# Mutations in a minibinder against a bacterial RNA 2',3'-cyclic phosphodiesterase

The site on this bacterial RNA 2',3'-cyclic phosphodiesterase posed a mixed chemical problem. Arginines and lysines lay among aromatic side chains and near acidic residues, so a 64-residue binder had to accommodate both charges while covering nonpolar surface. All structures, and all gains, losses and ties in binding, were computed rather than measured.

Target sequence: MRMANVRTFIAVNLGSSLHEKLAEVLEKFASSKASVKWVTPENAHLTLKFLGNVEESRLPDVSAACKRAVQGSKPVDIEVRAVGCFPTMKRPRVVWLGIQKGADELKELQHKVEAELERVGFPREDREFKAHLTIGRVKGQQGLSRLCQLIEAERGIFIGPMCVEKISIMKSQLRPAGPIYTELEAIPLE

Starting binder: MTNKEKLIDALLFQLRIQGYDAQLEEVKQRLENGEDVDDVLDSSEFDEFSEESLDQVYYWAFGQ

The predicted pose of the binder on its target:
Amino acid sequence: MRMANVRTFIAVNLGSSLHEKLAEVLEKFASSKASVKWVTPENAHLTLKFLGNVEESRLPDVSAACKRAVQGSKPVDIEVRAVGCFPTMKRPRVVWLGIQKGADELKELQHKVEAELERVGFPREDREFKAHLTIGRVKGQQGLSRLCQLIEAERGIFIGPMCVEKISIMKSQLRPAGPIYTELEAIPLE
Amino acid sequence: MTNKEKLIDALLFQLRIQGYDAQLEEVKQRLENGEDVDDVLDSSEFDEFSEESLDQVYYWAFGQ
Repeated sequence: MRMANVRTFIAVNLGSSLHEKLAEVLEKFASSKASVKWVTPENAHLTLKFLGNVEESRLPDVSAACKRAVQGSKPVDIEVRAVGCFPTMKRPRVVWLGIQKGADELKELQHKVEAELERVGFPREDREFKAHLTIGRVKGQQGLSRLCQLIEAERGIFIGPMCVEKISIMKSQLRPAGPIYTELEAIPLE
Repeated sequence: MTNKEKLIDALLFQLRIQGYDAQLEEVKQRLENGEDVDDVLDSSEFDEFSEESLDQVYYWAFGQ
């Protein structure tokens, strides 16, 4: 096949200044012995839009759309704070960190990314964007009661501040040990 | 919509837009045959449906 698909998403990666704190929190939650694939700090990110399988020939259109989307968008100071689960604490499947300061600015940025990508053929999501970082994906039932106790105890946890200065076009490759993420392009905010 | 209906809607949408056409048709058939969507999501054919794709299914269904 001459045209390959690239699993692509648009994201804000977790600033390296927050990696140590996230690693500490992940170690605490991992002490539950829950069957969870935890996200490494280096892989932690806030997804602005997941595109799925993108033909390689379309990546220049994705790049151009993202560059248009950031026009007029200044760097955003955010705070990574709070921990929760989807769908609920009674049956957790995804563990996430929240964004509080800067969430409205990120929503505006996300709307611009969504709009520009729609113009080049990527469907819009019809739900309201709520910024979050996935930190774990539950794979089984072991240890969930203890995990939920730990999450509840840390519900309001403060990970730290960071400045969002760019968005990244990311490639995802599946591996048994977890996904490998590669930054295809960094697009600075203005 | 119920939580199950939200999850089904999100799953089918994400399978379609991410190009998992074979899984999309299989999942439709399994749900039509009465399987619980949570059991479908836990099945082995979703081991290769990337972790971030399942994240998107749950986020799409339950994020506010």

In the starting model, binder helix 4 carried much of the interface, supported by helices 1 and 3 and the loops. Each round mutated the template, meaning the best design up to that point.

## Round 1: K6H/A61Y

K6H/A61Y left predicted binding essentially where it was. In helix 1, K6 had no stable partner, and histidine only grazed target R127. In helix 4, A61 had brushed the same arginine, whereas tyrosine found no lasting contact. Neither ring engaged the target appreciably, and the template was retained.

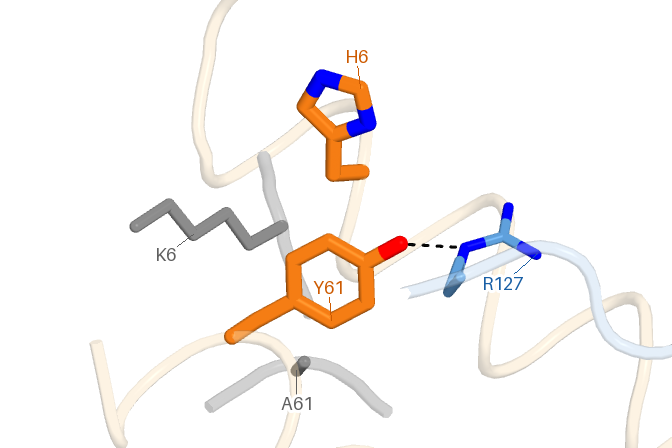
K6H/A61Y near target R127, with the old binder overlaid on the new pose, old side chains gray, new ones orange and target residues blue. Throughout, dashed lines are the polar contacts of just the one model drawn; the description keeps to bonds found in a majority of the models.

## Round 2: D55N

The D55N variant lost predicted affinity and was discarded. In helix 4, D55 had rested against target T134 and formed a salt bridge with target R137. Asparagine has a similar shape without the charge, but the variant could not be placed reliably on the target, leaving the cause uncertain.

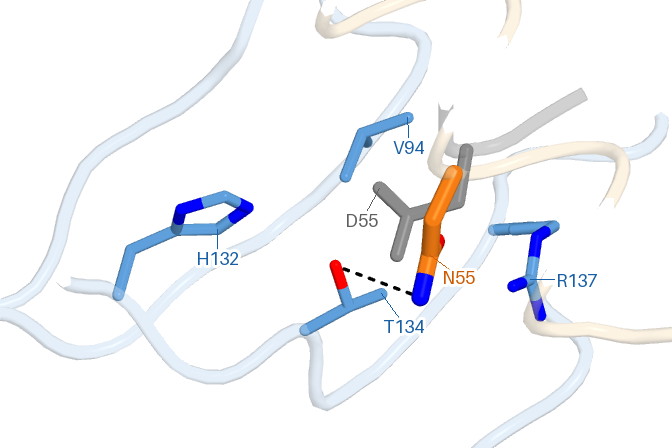
D55N with target V94, H132, T134 and R137.

## Round 3: F62I

Judged against the template, F62I made little difference to modelled binding. The helix 4 phenylalanine had lain against target F86 and P87, and isoleucine kept only the proline contact. Other contacts shifted in both directions, so an aromatic ring appeared dispensable here. The template stood.

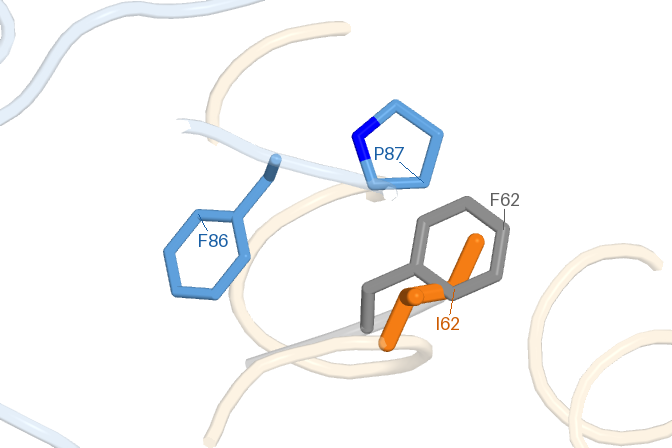
F62I with target F86 and P87.

## Round 4: S53E

For S53E, the computed effect on binding was neutral. In helix 4, serine's hydrogen bond to target R7 became a salt bridge, and glutamate also reached target F50. Binder Y20 meanwhile lost its hydrogen bond to R7, suggesting that the arginine had merely exchanged partners. The mutation was not kept.

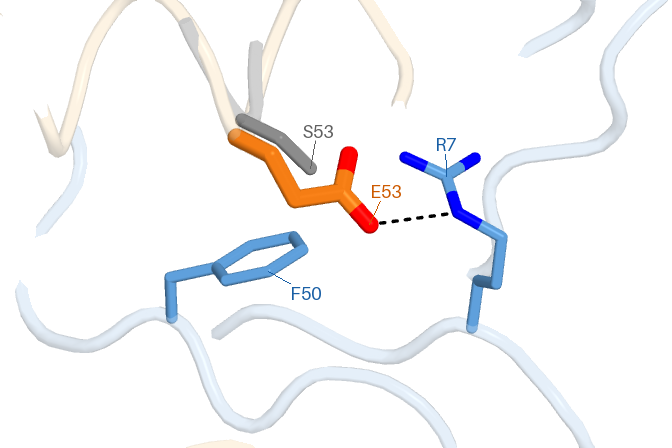
S53E with target R7 and F50.

## Round 5: Q56K/Q64M

Q56K/Q64M pushed predicted binding downward and was dropped. Q56, in helix 4, had leaned on target F50, while the terminal Q64 had only skimmed target E128 and K130. The variant had no dependable pose. Lysine may have been unwelcome at so basic a site, but the two mutations were not separated.

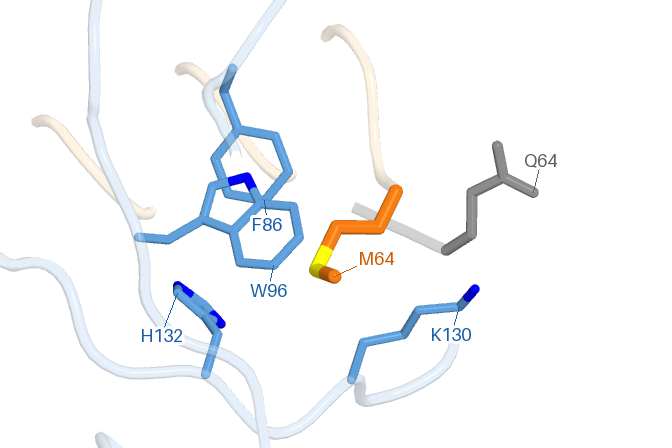
Q64M with target F86, W96, K130 and H132.

## Round 6: K6F/Q56T/W60N

The K6F/Q56T/W60N variant lost computed affinity and was set aside. K6 had been free of stable contacts, but Q56 had covered target F50, and W60 in helix 4 had lain against target E125 and R127. Smaller side chains at 56 and 60 plausibly sacrificed packing, although no trustworthy pose emerged and no single mutation could be blamed.

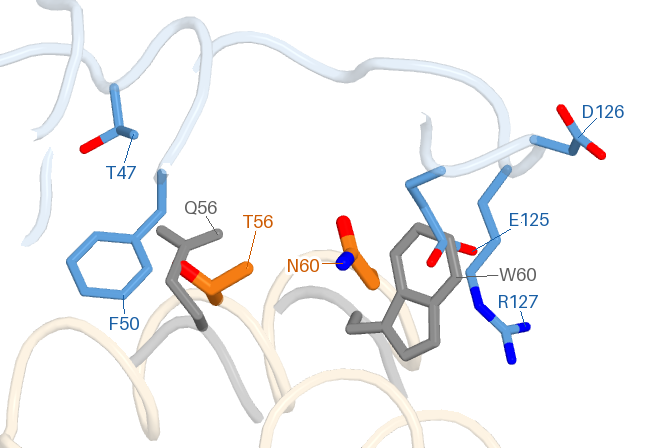
W60N and Q56T with target T47, F50, E125, D126 and R127.

## Round 7: A61K

Relative to the template, A61K diminished predicted binding. The alanine had sat just within reach of target R127, and the lysine variant gave no reliable placement. Since tyrosine had been tolerated here alongside K6H, charge repulsion seemed a likelier explanation than bulk. Alanine was retained.

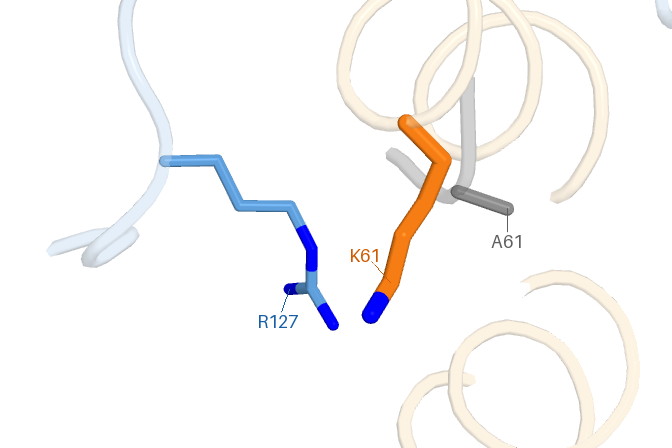
A61K with target R127.

## Round 8: Y59F

The modelled effect of Y59F on binding was strongly favorable. In helix 4, tyrosine had packed against target F86 and H132 and hydrogen-bonded to the backbone of target K130. Phenylalanine gave up that bond but contacted all of these residues, together with target W96. Removing the hydroxyl probably let the ring settle better among the aromatic side chains. Binder D9 also gained a salt bridge to target R127, although S53 lost its bond to target R7. This variant became the template.

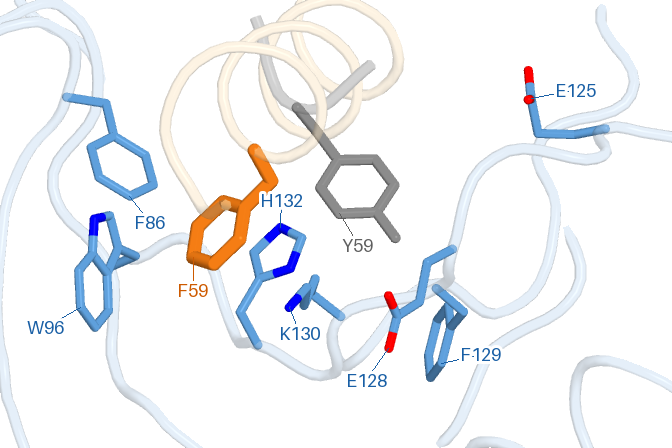
Y59F with target F86, W96, E125, E128, F129, K130 and H132.

## Round 9: E48D

E48D moved predicted binding neither up nor down. The loop glutamate had touched target L174, whereas the shorter aspartate hydrogen-bonded through its backbone to target R7. The charge was conserved, and salt bridges from binder helix 3 were reshuffled without evident benefit. The template was unchanged.

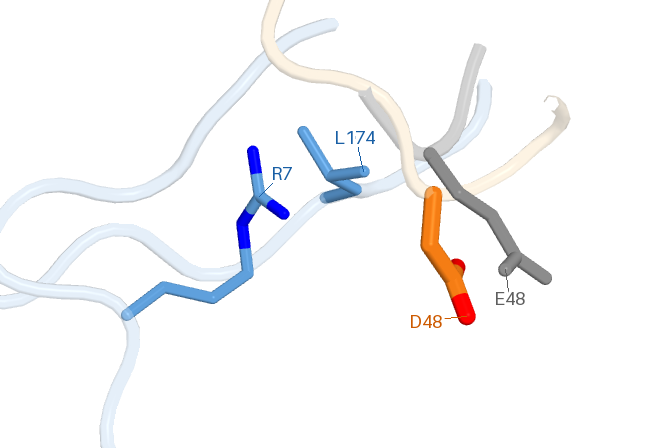
E48D with target R7 and L174.

## Round 10: F59W

The F59W variant lost a great deal of predicted affinity and was rejected. Tryptophan still met target F86, W96, K130 and H132, and even added a hydrogen bond to H132, so its own contacts did not explain the loss. Binder D9 and A10, however, lost contact with target R127. The larger ring may have shifted the binder's seating.

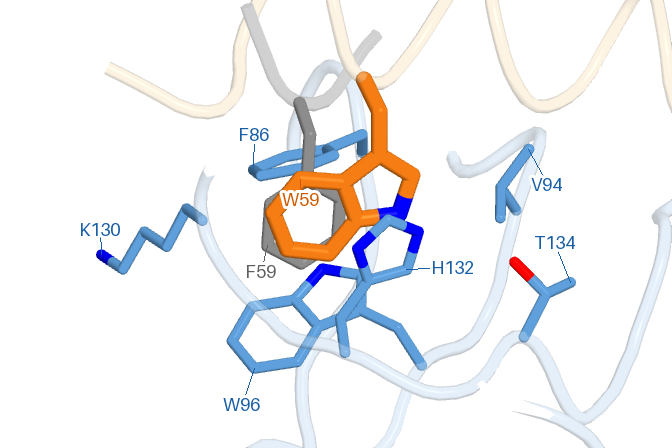
F59W with target F86, V94, W96, K130, H132 and T134.

## Round 11: W60Y/G63A

Compared with the template, W60Y/G63A improved computed binding. Tyrosine preserved tryptophan's packing against target E125 and R127, and touched target E128 instead of hydrogen-bonding to its backbone. Just beyond helix 4, G63 had scarcely reached target F86 and K130. Alanine packed against both and formed a backbone hydrogen bond to K130. Its methyl group may have filled a gap, but either mutation could have supplied the gain. Both were carried forward.

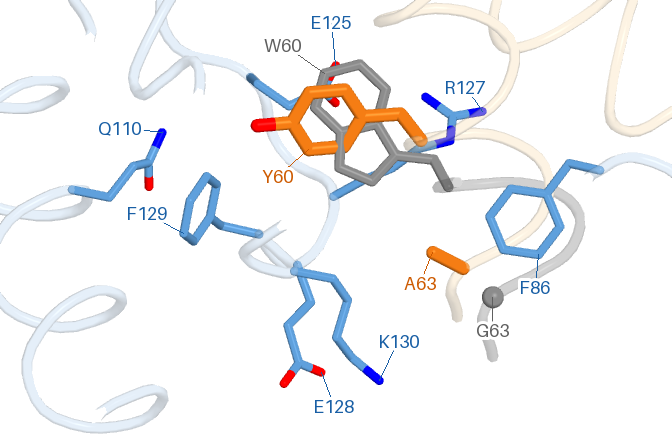
W60Y/G63A with target F86, Q110, E125, R127, E128, F129 and K130.

## Round 12: Y20L/D55G

Y20L/D55G was predicted to be neutral for binding. The loop residue Y20 had hydrogen-bonded to target R7 and touched target G52, whereas leucine only brushed target N53. Glycine gave up the bonds from D55 to target T134 and R137. The backbones of binder L41 and F46 engaged R137 instead, perhaps compensating. The aspartate was thus not indispensable in this combination, but the template stood.

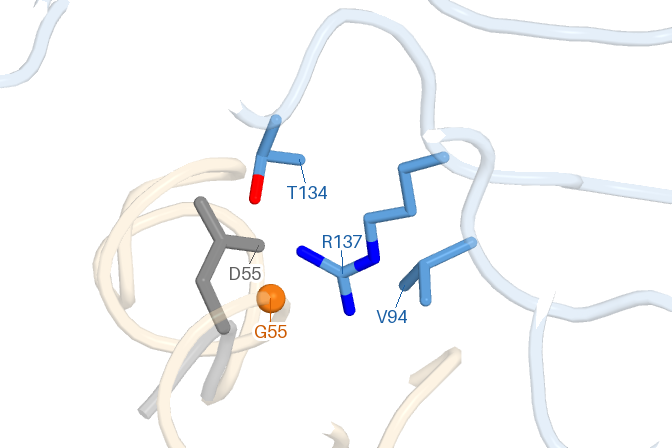
D55G with target V94, T134 and R137.

## Round 13: F13N/Q29R/V40I

F13N/Q29R/V40I pushed modelled binding upward. In helix 1, F13 had lain against target E125 and D126, and asparagine instead hydrogen-bonded to E125. Nearby, binder I17 gained contact with target R124. Positions 29 and 40, in helices 2 and 3, had no persistent target contacts before or after. An amide plausibly suited the acidic patch better than a phenyl ring, but indirect effects of the other mutations could not be excluded. The variant became the template.

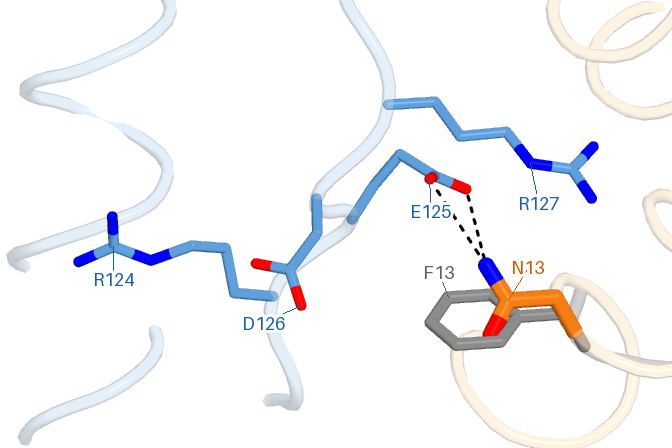
F13N with target R124, E125, D126 and R127.

## Round 14: Q56E/F59D

The Q56E/F59D variant lost much of its predicted affinity and was discarded. Q56 had rested on target F50, and F59 against target F86, W96 and H132. No credible pose remained. Placing a small carboxylate at the aromatic cluster was probably costly, although glutamate at 56 may also have contributed.

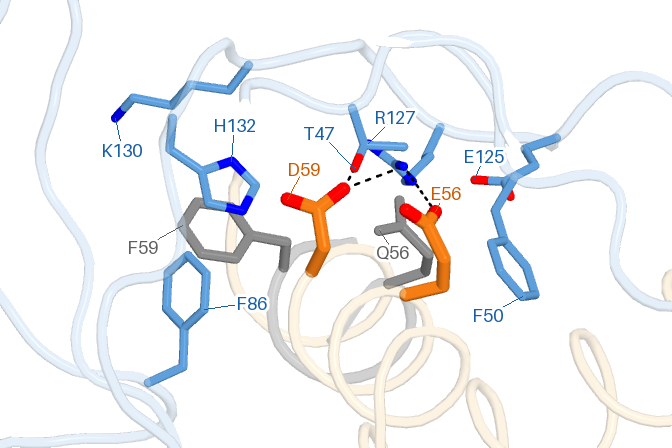
F59D and Q56E with target T47, F50, F86, E125, R127, K130 and H132.

## Round 15: I17V/D55S

Judged against the template, I17V/D55S weakened computed binding. In helix 1, isoleucine had packed along target P123, R124 and E125, which the shorter valine only grazed. Serine touched target V94 and T134 but lost the hydrogen bond to T134 and the salt bridge to target R137. Because glycine had been tolerated at 55 alongside Y20L, the missing charge alone was an incomplete explanation, and looser packing at 17 may have mattered. Neither mutation was kept.

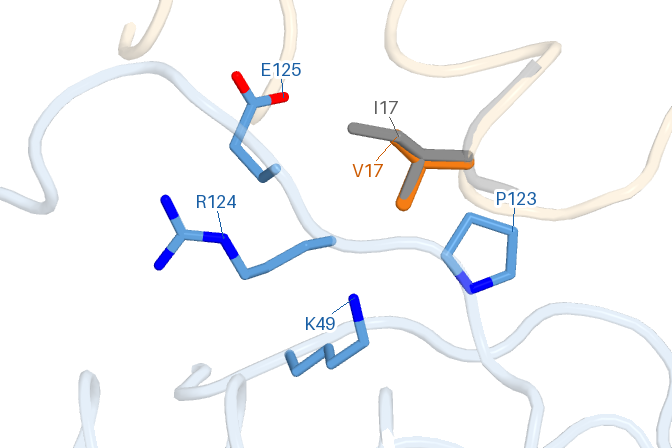
I17V with target K49, P123, R124 and E125.

## The resulting design

The best design came from round 13 and carried F13N/Q29R/V40I/Y59F/W60Y/G63A. Its interface was modelled with confidence, and its predicted binding was far better than that of the starting binder.

Final binder: MTNKEKLIDALLNQLRIQGYDAQLEEVKRRLENGEDVDDILDSSEFDEFSEESLDQVYFYAFAQ

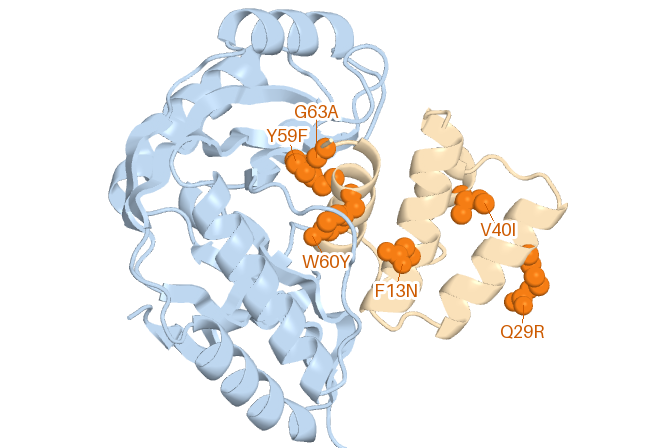
The final complex, with the target pale blue, the binder pale orange and side chains that differ from the start as orange spheres.

## What the predictions favored

The clearest preference was for phenylalanine at binder position 59, against target F86, W96 and H132. Tyrosine and tryptophan both fared far worse, as did aspartate alongside Q56E. Around this ring, binder Y58, F62 and A63 extended the packing, with isoleucine tolerated at 62. Y60 with A63 was favored as a pair, and every variant that replaced Q56 against target F50 did worse, though always with other mutations present.

Binder acids met the basic residues: D9 paired with target R127, D38 and D42 with target R91 and R93, E51 with target K37, R137 and K139, and E52 with target R7. Aspartate remained the safest choice at 55, although glycine was tolerated in one combination. Along target residues 123 to 125, the best model used polar amides at binder positions 13 and 14 and a full-length isoleucine at 17.

The predictions argued against lysine at 61 and asparagine at 55. They also gave no reason to add polar bonds for their own sake, since neither a new salt bridge at 53 nor a new hydrogen bond at 59 brought a gain.